A single tryptophan, the only one in the chain, sits on a helix at the binding site of translation initiation factor 2 subunit beta from Methanococcus vannielii. Every structure and ranking here comes from predicted interfaces, with no experiment behind it.

Target sequence: MVDYFDYKELLKRARSQLPEVVFSDVRFEIPSADSFVEGNRTIIKNFKDIAKFMERDTHEFAKFVMKELGTAGDMEGNRLILQGKFGWRMVNEKIQNYVNEYVLCPECGKPDTKIIKEGRIHFLKCTACGAMKPLKSL

Starting minibinder, 94 residues: GHGNSPAARQARMIRLLRILLGFARTPDRFERFMDSLEAYGKENSPLFFEQFRRLRRAVRKGELTRSEAALVLVVVADDSPVARRIILRAIAAQ

Here is the predicted structure of the unmutated complex.
Amino acid sequence: MVDYFDYKELLKRARSQLPEVVFSDVRFEIPSADSFVEGNRTIIKNFKDIAKFMERDTHEFAKFVMKELGTAGDMEGNRLILQGKFGWRMVNEKIQNYVNEYVLCPECGKPDTKIIKEGRIHFLKCTACGAMKPLKSL
Amino acid sequence: GHGNSPAARQARMIRLLRILLGFARTPDRFERFMDSLEAYGKENSPLFFEQFRRLRRAVRKGELTRSEAALVLVVVADDSPVARRIILRAIAAQ
Repeated sequence: MVDYFDYKELLKRARSQLPEVVFSDVRFEIPSADSFVEGNRTIIKNFKDIAKFMERDTHEFAKFVMKELGTAGDMEGNRLILQGKFGWRMVNEKIQNYVNEYVLCPECGKPDTKIIKEGRIHFLKCTACGAMKPLKSL
Repeated sequence: GHGNSPAARQARMIRLLRILLGFARTPDRFERFMDSLEAYGKENSPLFFEQFRRLRRAVRKGELTRSEAALVLVVVADDSPVARRIILRAIAAQ
């Protein structure tokens, strides 16, 4: 009888029943934004860490999030400080939008991508399958 | 005849895992999936409703990663046809 609440045993079973190759896919998991509202501001405490995890430029990532929320903001150390009150779910939704557009390969779905500039146009290049997608300007 | 060969069973587990890892990649997508999973659990099984709620709580507390929660759900779906149906329905709602 399987105990559905014994996570250590369930994880041990998963590792015994699945081939090693699938566990390489487990590593790409975007950290949750650690955000809170303070007065008329929203503070994302780990914003730079999220950018670093995705291997993306923090300034460009911040510009996207501010544009998506229709607000202004500034970086302070690891933190992004936004004007306005935005709940945790809305903040993480905008991060999801960035990941979908600027991190995940549209052909193979893998996060093994980088942004390259050819002339005036930026491209999302997948190092796993070789696909390239032109990116619209920020 | 008999049911599932070991290879067919493993292939189903891998396909389910890859779908669930897609939901685990970002917090927003994971939370939306868990919303559906809890709702269908509530409709169909007090046991799995509680399992999904506790799993979600464990992730929020940092006791499991979202990817580890996906692995747990794959094993649960492999062991329980009821859980499997609820999980597949929640996937379809996305």

At the start, binder helix 1 follows the target from Q17 to I30, and helix 2 faces the tryptophan, target W88. Helices 3 and 4 cover the target's N-terminal aromatics, Y4, F5 and Y7. Each mutant is built on the current lead and compared with it.

D79→W/S80→E ranks worse than the start. In helix 4, D79 lies against target V2 and Y4 and hydrogen-bonds to the latter, whereas tryptophan only grazes the surface. Binder E80 takes over the bond, but binder L47 and F48 lose Y4, suggesting that the fit around this ring is disturbed.

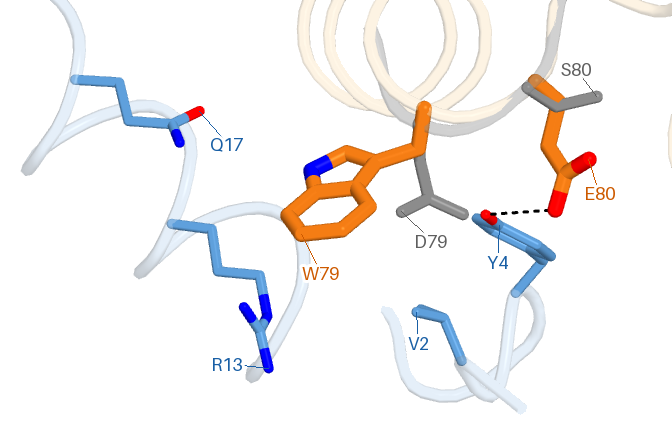
D79→W/S80→E near target V2, Y4, R13 and Q17, with old side chains gray, new ones orange and target residues blue. Each close-up shows one of several predicted models, with close polar atoms joined by dashes; the discussion ignores those that don't recur across predictions.

M13→L/P27→Q/V72→L leaves the ranking about level. Binder L13 keeps target L18 but loses Q17, and binder Q27 retains only target W88. In helix 4, leucine meets target Y7, L10 and L11 just as valine does, so its extra carbon finds no new partner.

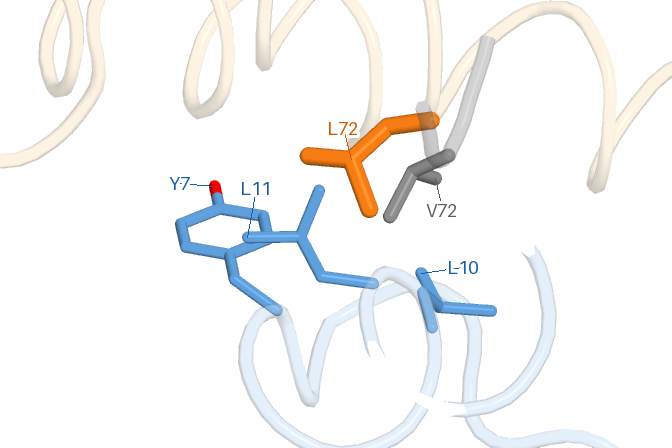
V72→L beside target Y7, L10 and L11.

V75→Y ranks about the same. The helix 4 valine touches target R13 and A14; tyrosine also reaches L10 and Q17 and hydrogen-bonds to R13. Losses elsewhere, including the salt bridge from binder R18 to target D25, may cancel the gain.

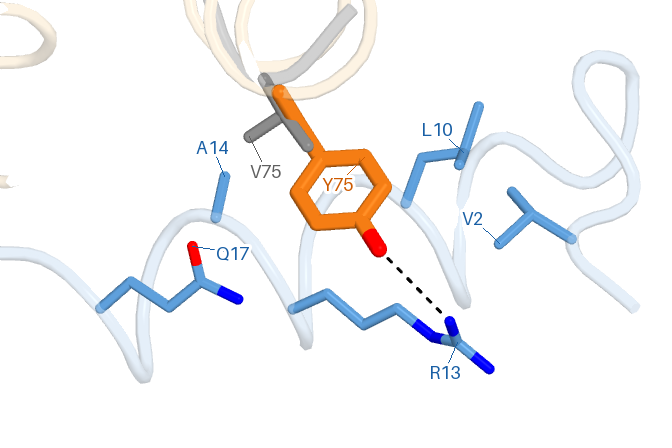
V75→Y among target L10, R13, A14 and Q17.

With P27→W/E31→M/Q51→I, the ranking hardly moves. The new helix 2 side chains meet the same partners around target W88 as the old ones. Binder I51 stays against target Y4 and F5 without glutamine's hydrogen bond. Together, these more hydrophobic residues bring no net benefit.

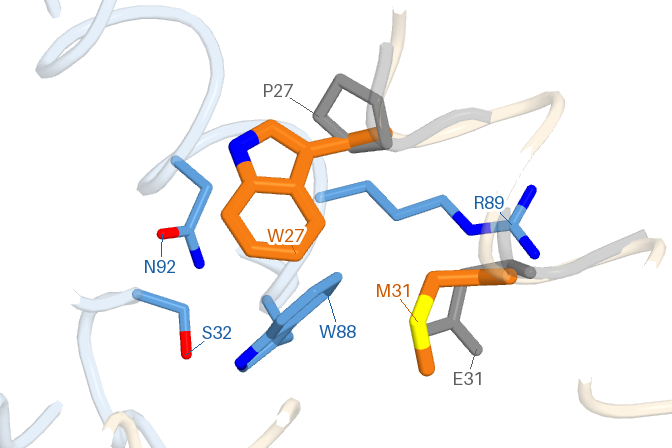
P27→W/E31→M near target S32, W88, R89 and N92, with the old binder laid onto the new pose.

Q10→D/S67→R/D79→S is roughly a tie, so the start remains the current lead. Each mutation removes hydrogen bonding: to the target's Q17 backbone, to its V26 backbone and E29, and to its Y4, respectively. Binder R9 picks up target Q17, which may partly compensate.

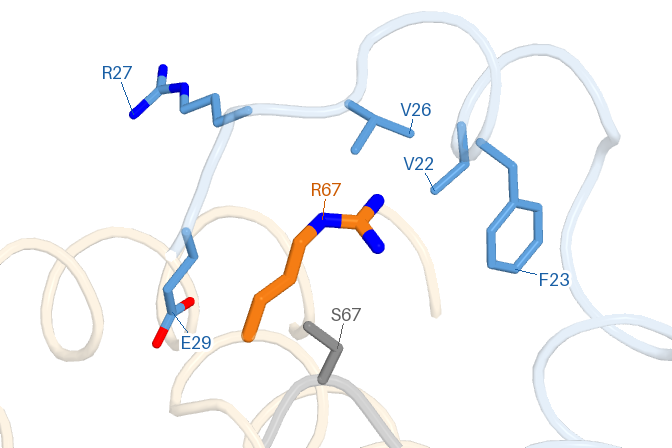
S67→R near target V26, R27 and E29.

L21→R/P27→L/R54→Y ranks better and becomes the current lead. Binder R21 trades contact with target D25 and V26 for a hydrogen bond to the V22 backbone. At the head of helix 2, L27 keeps target W88 and N92 but leaves S32, while Y54 in helix 3 rests against target F5 and Y7. The backbones of binder V59 and R60 now bond to target S32 and W88, and binder R25 loses target F28 and I30. The pose seems to shift, and this mutant alone cannot apportion the credit.

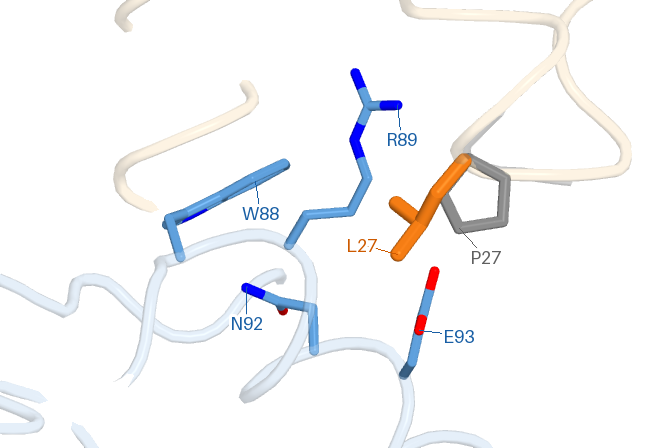
P27→L near target W88, R89, N92 and E93, with the old binder superposed on the new pose.

E68→I/V76→E ranks worse. Isoleucine preserves the contact with target L11, but binder E76 gives up valine's hold on target Y4 and only brushes F5 and L10. A carboxylate probably suits this nonpolar patch poorly, though neither mutation is tested alone.

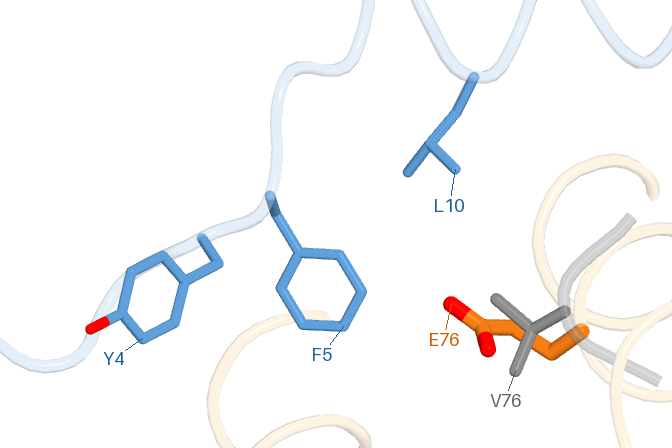
V76→E near target Y4, F5 and L10.

Q51→M improves the ranking and is carried forward. This helix 3 position loses its hydrogen bond to the target's Y4 backbone while staying against Y4 and F5. Flexible, nonpolar methionine plausibly fits the rings better than an amide does. The earlier isoleucine is branched and stiffer, although its companion mutations cloud that comparison.

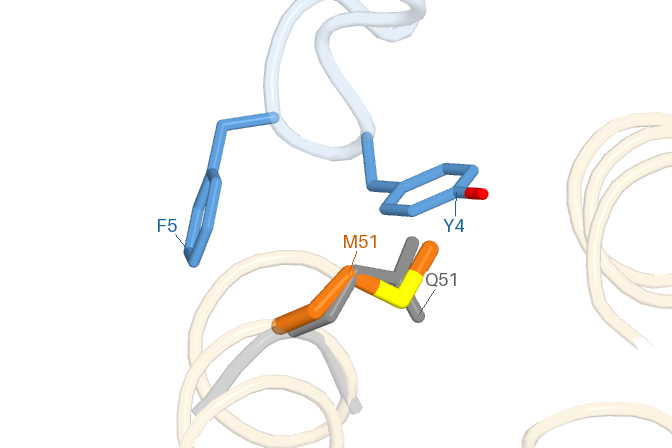
Q51→M beside target Y4 and F5.

M13→R/Y54→R ranks about level and is not kept. Arginine at binder position 13 touches target Q17 and L18 as methionine does. Binder R54 keeps target F5 but releases Y7, which binder L55 picks up. The tyrosine at 54 therefore looks replaceable, at least in this pairing.

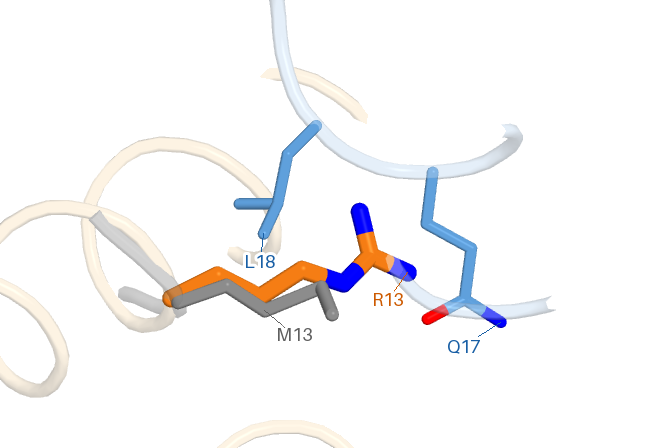
M13→R beside target Q17 and L18.

I14→V/R21→L ranks better, and both mutations join the current lead. Binder V14 touches target V22 as well as P19, and the restored L21 exchanges arginine's hydrogen bond for contact with target V26. Salt bridges form from binder R18 to target D25 and from binder E68 to target R15. Helix 1 may sit more comfortably along this nonpolar stretch.

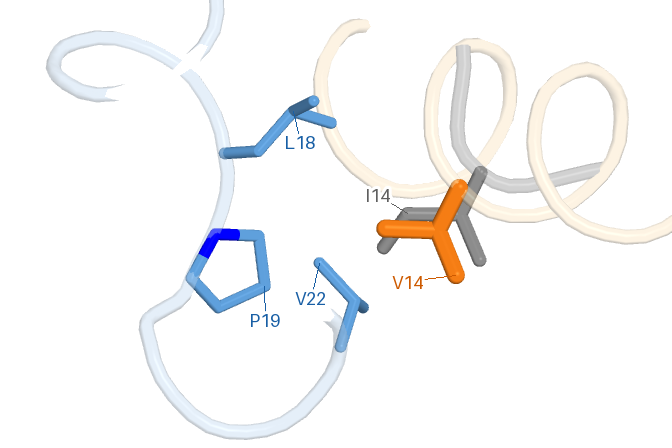
I14→V near target L18, P19 and V22.

L27→P ranks far worse. Leucine lies against target W88 and R89, whereas proline reaches only N92. The salt bridge from binder D28 to target R89 and the bond from binder V59 to target S32 also disappear, despite gains elsewhere. This reversion isolates position 27 and suggests that leucine helps set the pose around the tryptophan.

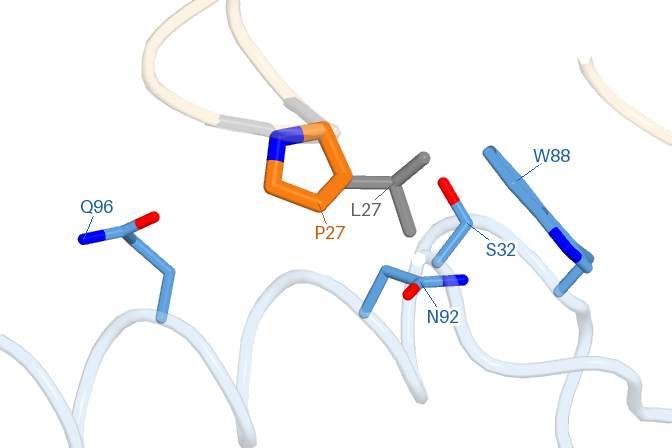
L27→P near target S32, W88, N92 and Q96, with the old binder overlaid on the new pose.

R60→S drops the ranking sharply. In helix 3, arginine leans on target W88 while its backbone hydrogen-bonds to it. Serine does neither, its backbone bonding to target N46 instead, and the same links from binder D28 and V59 vanish. It is probably too short to cover the indole ring.

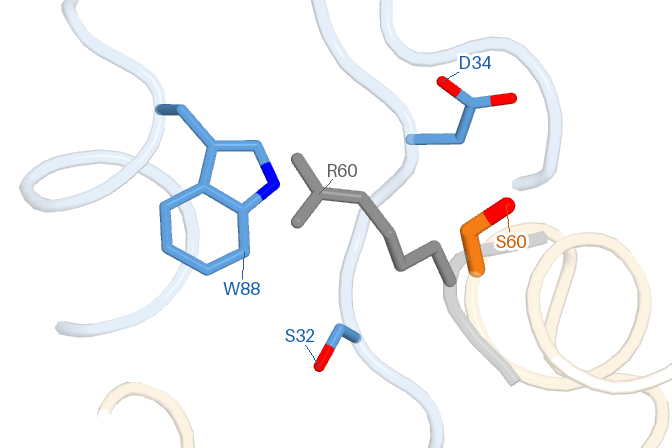
R60→S near target S32, D34 and W88.

V59→L/R60→Y/D78→L comes out far worse. Both helix 3 positions keep their backbone bonds and touch target W88, and binder position 78 loses only a marginal contact with target Q17. These local contacts do not explain the fall. Losing the bond from binder Q10 to target Q17 and the salt bridge from binder R66 to target E29 may contribute.

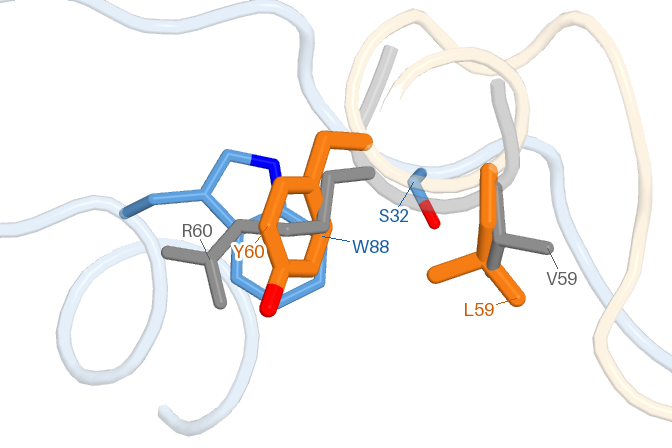
V59→L/R60→Y beside target S32 and W88.

M13→Y/V14→M/E68→F ranks much worse than the current lead. Binder Y13 adds a hydrogen bond to target Q17, but binder M14 loses target P19, and binder F68 reaches target V26 while forfeiting the salt bridge to R15. Binder Q10 and L17 lose their partners too, so the combined bulk may displace helix 1.

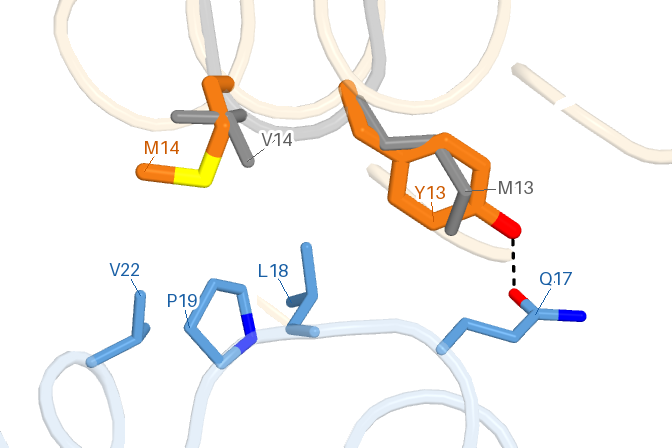
M13→Y/V14→M near target Q17, L18, P19 and V22.

The best design overall carries I14→V/P27→L/Q51→M/R54→Y. It ranks far better than the start, and its interface is predicted with confidence.

Final sequence: GHGNSPAARQARMVRLLRILLGFARTLDRFERFMDSLEAYGKENSPLFFEMFRYLRRAVRKGELTRSEAALVLVVVADDSPVARRIILRAIAAQ

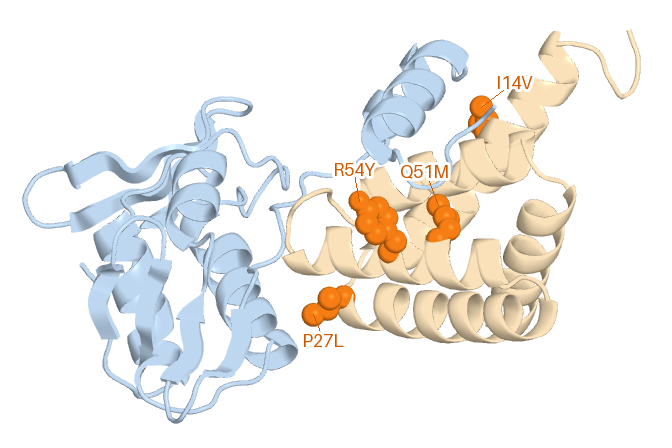
The final complex, with the target pale blue, the binder pale orange and side chains that differ from the start as orange spheres.

The predictions favor a binder that covers both target W88 and the N-terminal aromatics. Single mutations give the firmest evidence: leucine at 27 and arginine at 60 against target W88, and methionine at 51 against target Y4 and F5. Mixed mutants more tentatively support modest aliphatic residues at binder positions 14 and 21 along target P19, V22 and V26, with binder V76 and D79 beside target Y4. Binder L71, V72 and V75 line the target's first helix, while binder R18, D28, R66 and E68 pair with target D25, R89, E29 and R15, respectively.

The predictions disfavor proline at 27 and serine at 60 and, less certainly, a charge at 76 or added bulk at 14, 59, 68 and 79. A larger side chain or an extra hydrogen bond is no guarantee of a better ranking, so each local gain needs weighing against the contacts lost elsewhere.